# Reshaping an antibody Fv against HU-beta

Our target is the DNA-binding protein HU-beta, from the Terrabacteria group: MNQRELAWQVAKQLDYNKADVEEIIDCFLRNITTAMAAGEKVRLVGFGIFETHNRAGREGRNPQTGEKIFIPETKTPAFIAGRVLKDAVKHTPQTETPPLS

Our starting binder is this antibody Fv: VH: EVQLQESGPSLVKPSQTLSLTCSVTGDSISRTAWSWIRKFPGNKLEYMGYITIRGKTRYHPSLKSRISITRDTSKNQYYLQLNSVTTEDTATYYCARDPLDYWGQGTSVTVSS VL: DIVLTQSPATLSVTPGDSVSLSCRASQSVDFLLHWYQQKSHESPRLLIKYITTRASGIPSRFSGSGSGTDFTLSINSVETEDFGMYFCQQDEKHISTFGGGTKLEIK

The site spans the target's helical residues Arg4, Glu5, Trp8, Gln9, Lys12, Gln13, Leu14 and Lys18, and its loop residues Asp15, Tyr16, Pro93, Thr95 and Glu96. Numbering runs sequentially along each chain. Binder residues are labelled heavy-chain or light-chain, and all others belong to the target.

Every complex here is a model, and every binding outcome is a prediction drawn from it, not a measurement. We compare each variant with the template, the best design so far.

## Heavy-chain S28T and light-chain L32E

Predicted binding is reduced. In CDR-L1, light-chain Leu32 rests against Trp8 and Lys18, while heavy-chain Ser28 in CDR-H1 has no lasting contact. A charge beside the tryptophan ring may be unwelcome, but the variant yields no reliable pose to inspect.

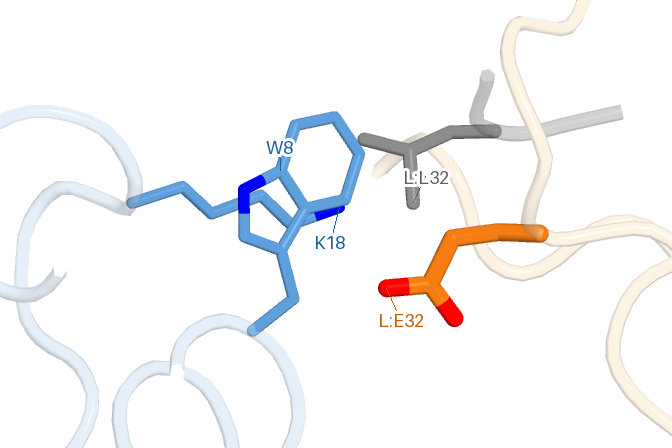
Light-chain L32E, with the old side chain gray, the new one orange, and the target's Trp8 and Lys18 blue. Throughout, dashed lines are the polar contacts of just the one model drawn; a bond that most other predictions lack is treated as absent in the text.

## Heavy-chain S28V and Y50R

Predicted binding is essentially unchanged. Heavy-chain position 28 still has no steady partner. In CDR-H2, arginine keeps the tyrosine's contact with Lys12 and exchanges its hydrogen bond to Asp15 for a salt bridge, apparently an even trade here.

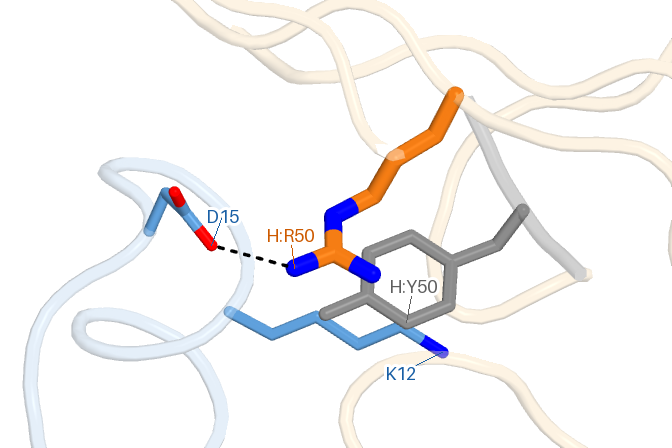
Heavy-chain Y50R with the target's Lys12 and Asp15.

## Heavy-chain A33L and K56I, light-chain Y50F

Computed binding goes up, and this becomes the template. In CDR-H1, heavy-chain Ala33 only grazes Lys12, whereas leucine reaches both Lys12 and Gln13. Heavy-chain Ile56 gives CDR-H2 a new contact with Asp15. The CDR-L2 phenylalanine keeps Glu5 but loses Trp8. Added nonpolar packing plausibly outweighs lost hydrogen bonds to Asp15 and Tyr16, though no single replacement can take the credit.

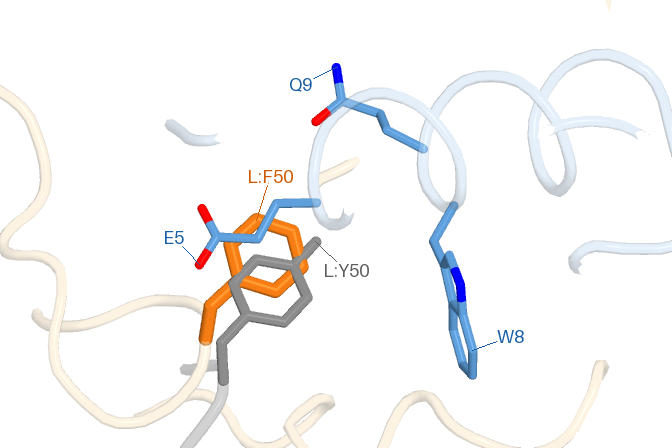
Light-chain Y50F with the target's Glu5, Trp8 and Gln9.

## Heavy-chain Y50T and I53V

This variant is a poorer predicted binder. Both replacements shrink CDR-H2 side chains. Valine preserves the isoleucine's backbone hydrogen bond to Gln13 and its contacts with Gln13 and Leu14. Threonine loses the tyrosine's faint touch on Lys12 and Asp15, a small difference that hardly explains the result.

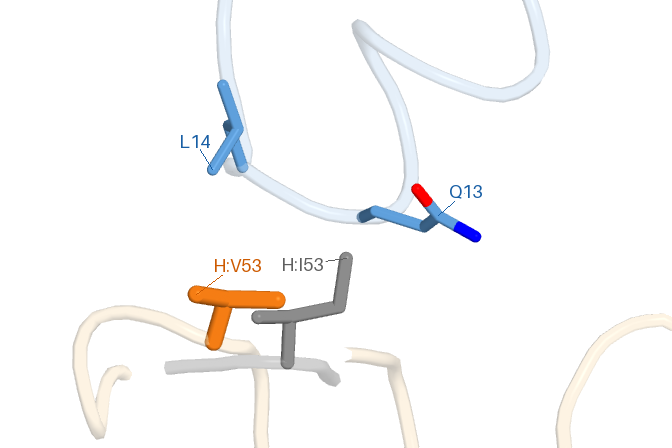
Heavy-chain I53V with the target's Gln13 and Leu14.

## Heavy-chain D98L and light-chain L32W

Computed binding goes down sharply, and no dependable pose emerges. Leucine in CDR-H3 cannot form the aspartate's salt bridge with Lys12, and tryptophan adds considerable bulk where light-chain Leu32 meets Trp8. Either could be responsible.

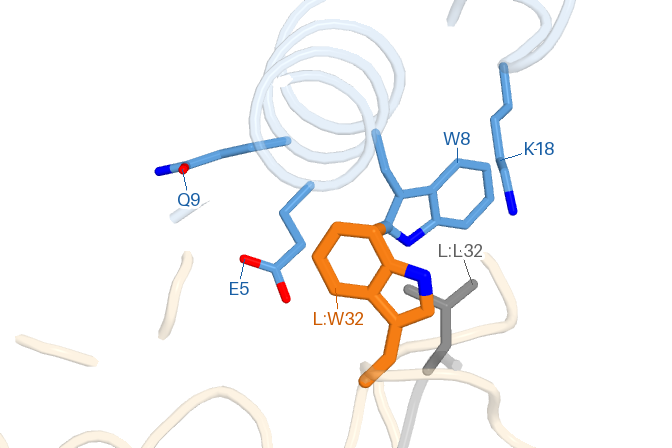
Light-chain L32W with the target's Glu5, Trp8, Gln9 and Lys18.

## Heavy-chain R54K and light-chain L32P

The predicted effect is neutral. In CDR-H2, heavy-chain Arg54 hydrogen-bonds to the Leu14 backbone and lies against Leu14 and Tyr16. Lysine gives up Leu14 but hydrogen-bonds to Tyr16. Proline, compact and nonpolar, maintains the leucine's contact with Trp8.

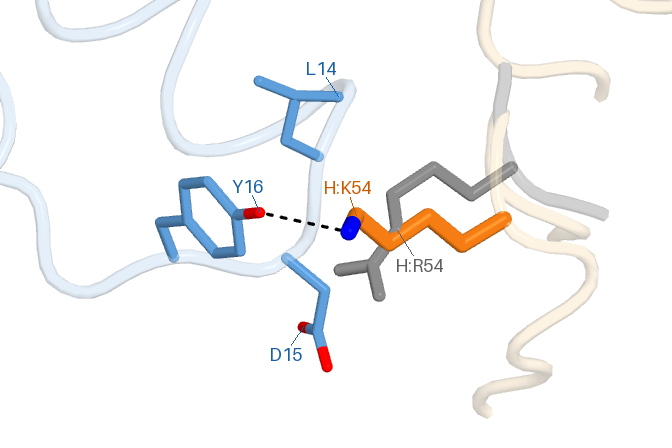
Heavy-chain R54K with the target's Leu14, Asp15 and Tyr16.

## Heavy-chain Y50R and R54M, light-chain E92T

This combination is predicted to impair binding. Heavy-chain Arg50 gains a salt bridge with Asp15, but methionine loses the hydrogen bond to Leu14 and the contact with Tyr16. In CDR-L3, threonine retains a backbone hydrogen bond to Lys18 but not the glutamate's salt bridge. The polar losses seem to exceed the gains.

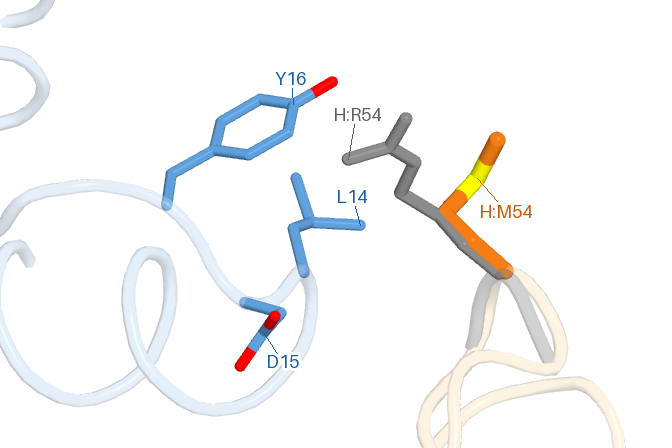
Heavy-chain R54M with the target's Leu14, Asp15 and Tyr16.

## Heavy-chain P99L and light-chain H94Q

Predicted binding is improved, and we carry both replacements forward. The CDR-H3 proline only brushes Gln9, while leucine settles against Gln9 and Trp8. In CDR-L3, glutamine has as little contact with Asp15 as histidine does. Light-chain Phe50 and Asp91 also move against Trp8, so fuller coverage of that ring may explain the gain, even though heavy-chain Asp98 loses its salt bridge with Lys12.

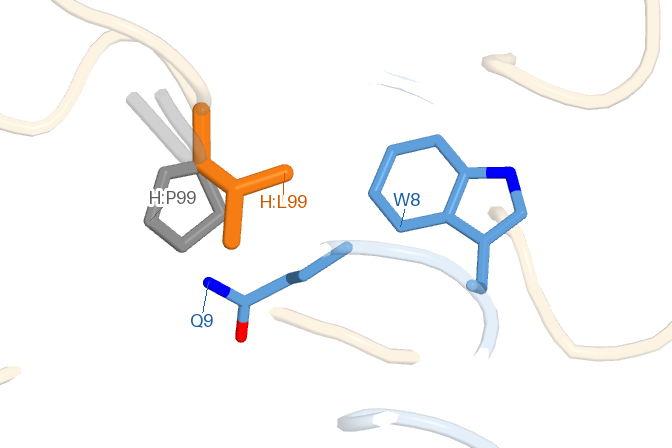
Heavy-chain P99L with the target's Trp8 and Gln9.

## Heavy-chain L33F, light-chain F31M and F50Y

Here the predicted effect is negative. Heavy-chain Phe33 and light-chain Tyr50 keep their predecessors' partners. In CDR-L1, however, methionine holds only Trp8, where phenylalanine also covers Arg4 and Glu5. Heavy-chain Leu99 loses Trp8 and Gln9 too, suggesting a looser fit along the helix.

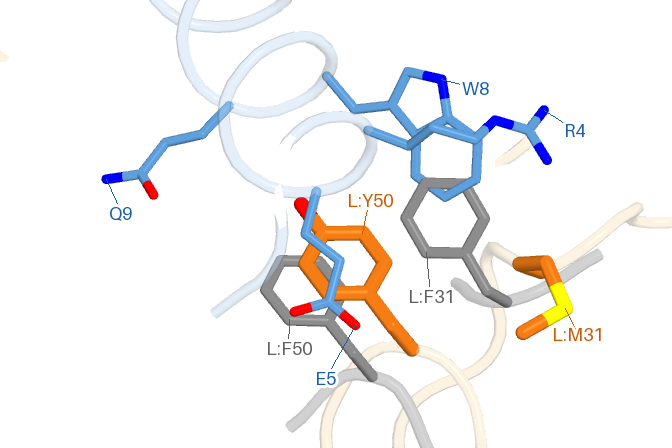
Light-chain F50Y and F31M with the target's Arg4, Glu5, Trp8 and Gln9.

## Light-chain F50I and D91F

We get a much poorer predicted binder. Isoleucine keeps Glu5 but loses Trp8. In CDR-L3, phenylalanine trades the aspartate's Trp8 contact and Lys12 salt bridge for packing and a backbone hydrogen bond with Lys12. Heavy-chain Leu99 also leaves Trp8, so disrupted packing around that ring is a likely cost.

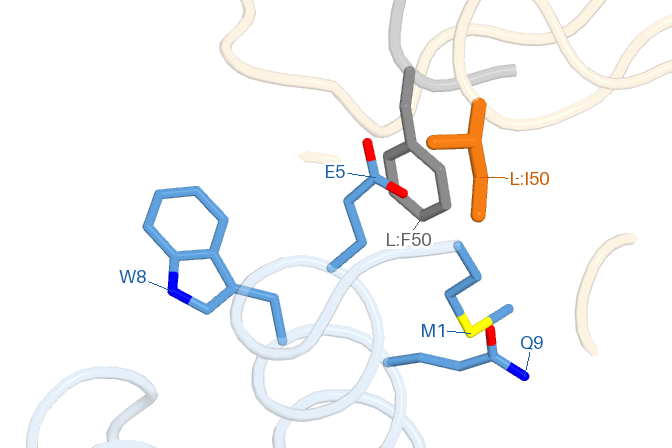
Light-chain F50I with the target's Met1, Glu5, Trp8 and Gln9.

## Heavy-chain Y50R and R58Y

Computed binding goes down. Heavy-chain Arg50 touches Lys12 as the tyrosine does, but now sets positive charge beside positive charge. Further along CDR-H2, heavy-chain Tyr58 offers Asp15 packing and a hydrogen bond in place of a salt bridge. Both changes could worsen the electrostatic match.

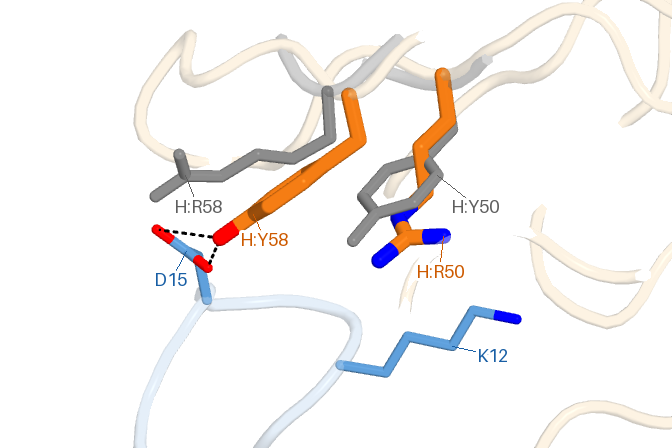
Heavy-chain Y50R and R58Y with the target's Lys12 and Asp15.

## Heavy-chain R54K and light-chain L32Y

Predicted binding is greatly reduced. Lysine again gives up Leu14 and hydrogen-bonds to Tyr16. Tyrosine still meets Trp8, but neighboring light-chain Phe31 loses that contact. Since R54K is tolerated alongside proline in an earlier template, the bulky tyrosine is the likelier cause.

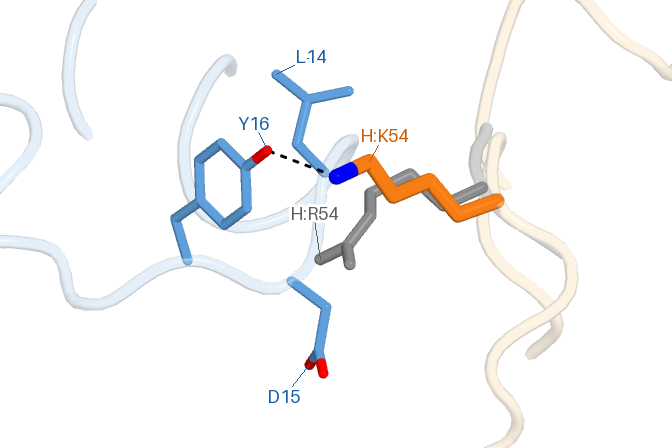
Heavy-chain R54K with the target's Leu14, Asp15 and Tyr16.

## Heavy-chain Y50V and I53Y

The predicted effect is strongly negative. Valine shortens a side chain that reaches Lys12, and tyrosine enlarges one that sits against Gln13 and Leu14. CDR-H2 may no longer fit, but without a trustworthy pose we cannot tell.

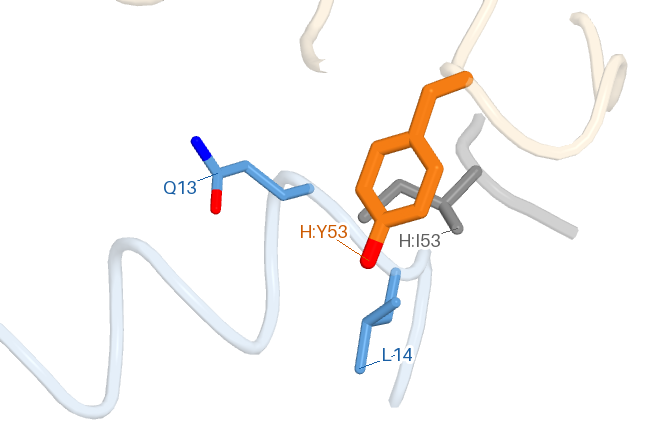
Heavy-chain I53Y with the target's Gln13 and Leu14.

## Heavy-chain D98F and light-chain K93Q

This pair is predicted to improve binding and enters the template. Heavy-chain Asp98, by now hydrogen-bonded to Gln13, gives way to a ring spanning Trp8, Gln9, Lys12 and Gln13. Even polar side chains have carbon stems that such a ring can cover. In CDR-L3, the previously unengaged position only skims Lys12 as glutamine. Lys12 loses its salt bridge with light-chain Asp91 but gains hydrogen bonds from heavy-chain Tyr50 and the light-chain Gln94 backbone. The phenylalanine looks like the main contributor, although it is not tested alone.

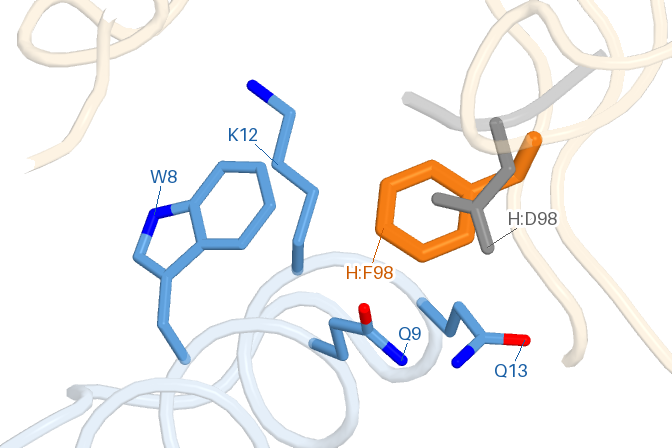
Heavy-chain D98F with the target's Trp8, Gln9, Lys12 and Gln13.

## Light-chain F50Y and I95P

Predicted binding stays about level. Tyrosine keeps Glu5, Trp8 and Gln9 and adds a hydrogen bond to Gln9. Neither isoleucine nor proline in CDR-L3 engages the target. Lys12 swaps its newly gained hydrogen bonds for the earlier salt bridge, and these changes appear to balance.

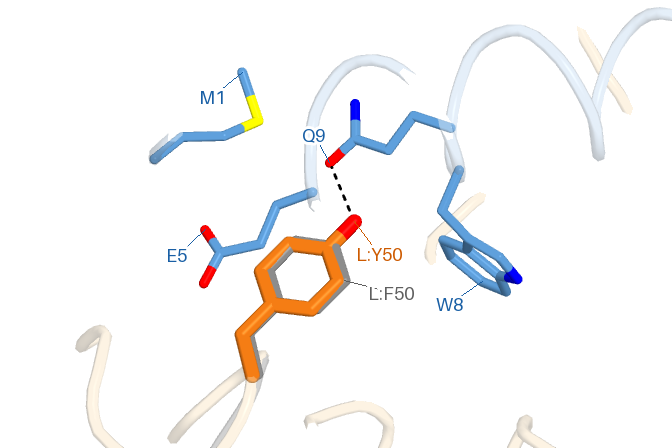
Light-chain F50Y with the target's Met1, Glu5, Trp8 and Gln9.

## Heavy-chain T52R, I53S and R54T

Computed binding drops steeply. Arginine, replacing a marginally involved threonine, reaches Leu14 and Asp15 and hydrogen-bonds to the Leu14 backbone. But serine loses the isoleucine's backbone bond to Gln13 and most of its packing, and heavy-chain Thr54 holds neither Leu14 nor Tyr16. One long side chain apparently cannot make up for its shortened CDR-H2 neighbors.

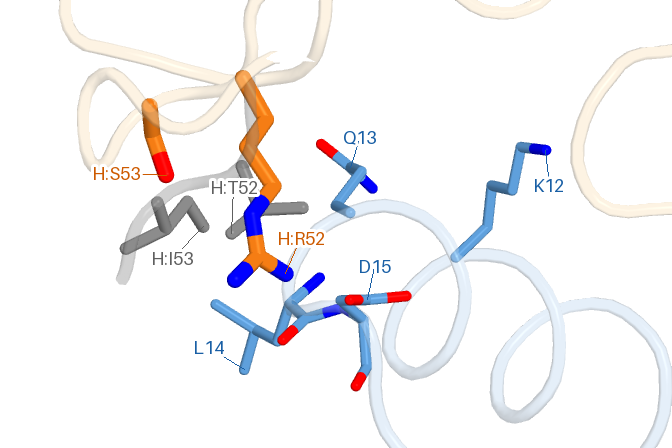
Heavy-chain T52R and I53S with the target's Lys12, Gln13, Leu14 and Asp15.

## Heavy-chain T52H and R58Y

These replacements are predicted to impair binding. Histidine adds packing against Leu14 and Asp15, but heavy-chain Ile53 loses its backbone bond to Gln13, perhaps because the larger neighbor shifts the loop. Tyrosine again turns the Asp15 salt bridge into a hydrogen bond.

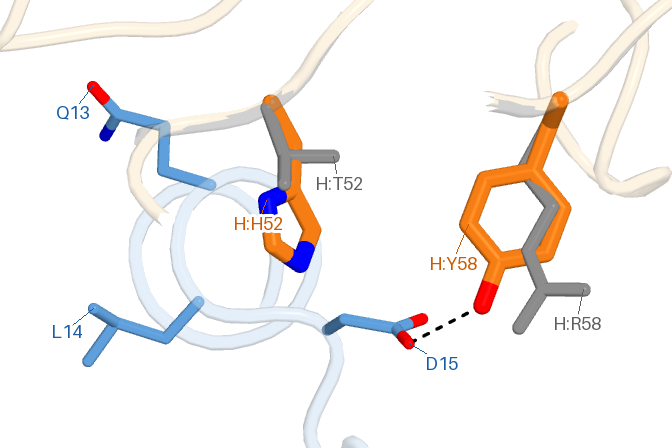
Heavy-chain T52H and R58Y with the target's Gln13, Leu14 and Asp15, the old binder laid onto the new pose.

## Heavy-chain F98W and light-chain D91N

Predicted binding is reduced. Tryptophan touches the same residues as phenylalanine, and asparagine stays against Trp8 like aspartate. Extra bulk or lost negative charge near Lys12 might matter, but the contacts do not explain the decline.

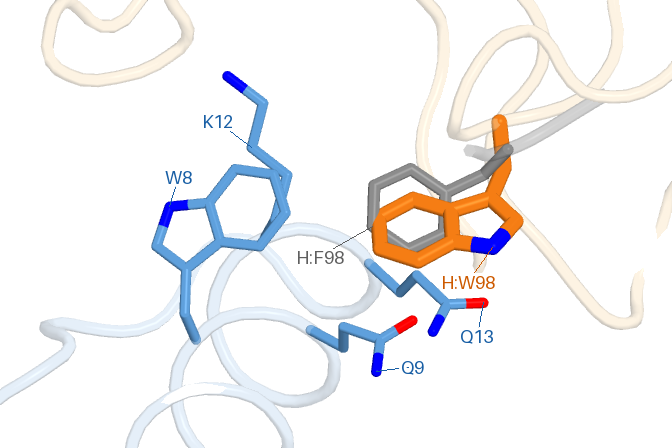
Heavy-chain F98W with the target's Trp8, Gln9, Lys12 and Gln13.

## What this target wants

The best design carries heavy-chain A33L, K56I, D98F and P99L with light-chain Y50F, K93Q and H94Q. It is a far better predicted binder than the start, and its modeled interface is moderately confident.

Its sequence is: VH: EVQLQESGPSLVKPSQTLSLTCSVTGDSISRTLWSWIRKFPGNKLEYMGYITIRGITRYHPSLKSRISITRDTSKNQYYLQLNSVTTEDTATYYCARFLLDYWGQGTSVTVSS VL: DIVLTQSPATLSVTPGDSVSLSCRASQSVDFLLHWYQQKSHESPRLLIKFITTRASGIPSRFSGSGSGTDFTLSINSVETEDFGMYFCQQDEQQISTFGGGTKLEIK

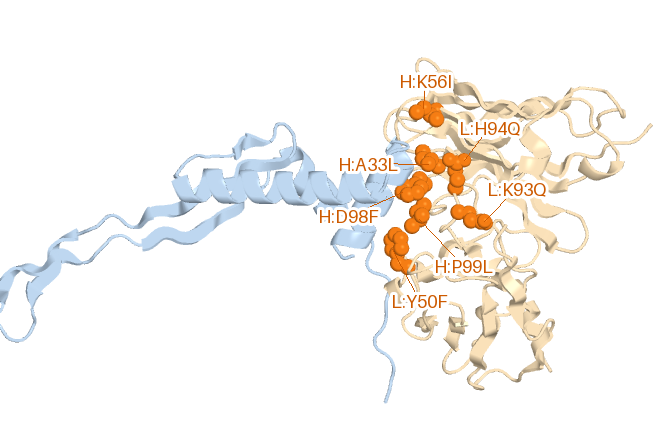
The final complex, with the target pale blue, the binder pale orange, and side chains that differ from the start as orange spheres.

Most replacements come in groups, so the lessons are inferences. The predictions favor nonpolar coverage of the helix at Trp8, Gln9, Lys12 and Gln13, supplied by heavy-chain Leu33, Phe98 and Leu99. Around Trp8, they also favor phenylalanine at light-chain 31, phenylalanine or tyrosine at light-chain 50, and a compact nonpolar residue at light-chain 32.

In CDR-H2, they favor heavy-chain Tyr50 beside Lys12, Ile53 with its backbone bond to Gln13, a long basic residue at 54 reaching Tyr16, and Ile56 against Asp15. The best model also keeps complementary charges, pairing heavy-chain Arg58 with Asp15, light-chain Asp30 with Arg4, and light-chain Glu92 with Lys18.

The predictions argue against charged or bulky residues at light-chain 32, short ones at heavy-chain 50, larger ones at heavy-chain 52, and removing light-chain Asp91 or the salt bridges to Asp15 and Lys18. They favor added packing where there is room for it, provided the neighboring contacts stay in place.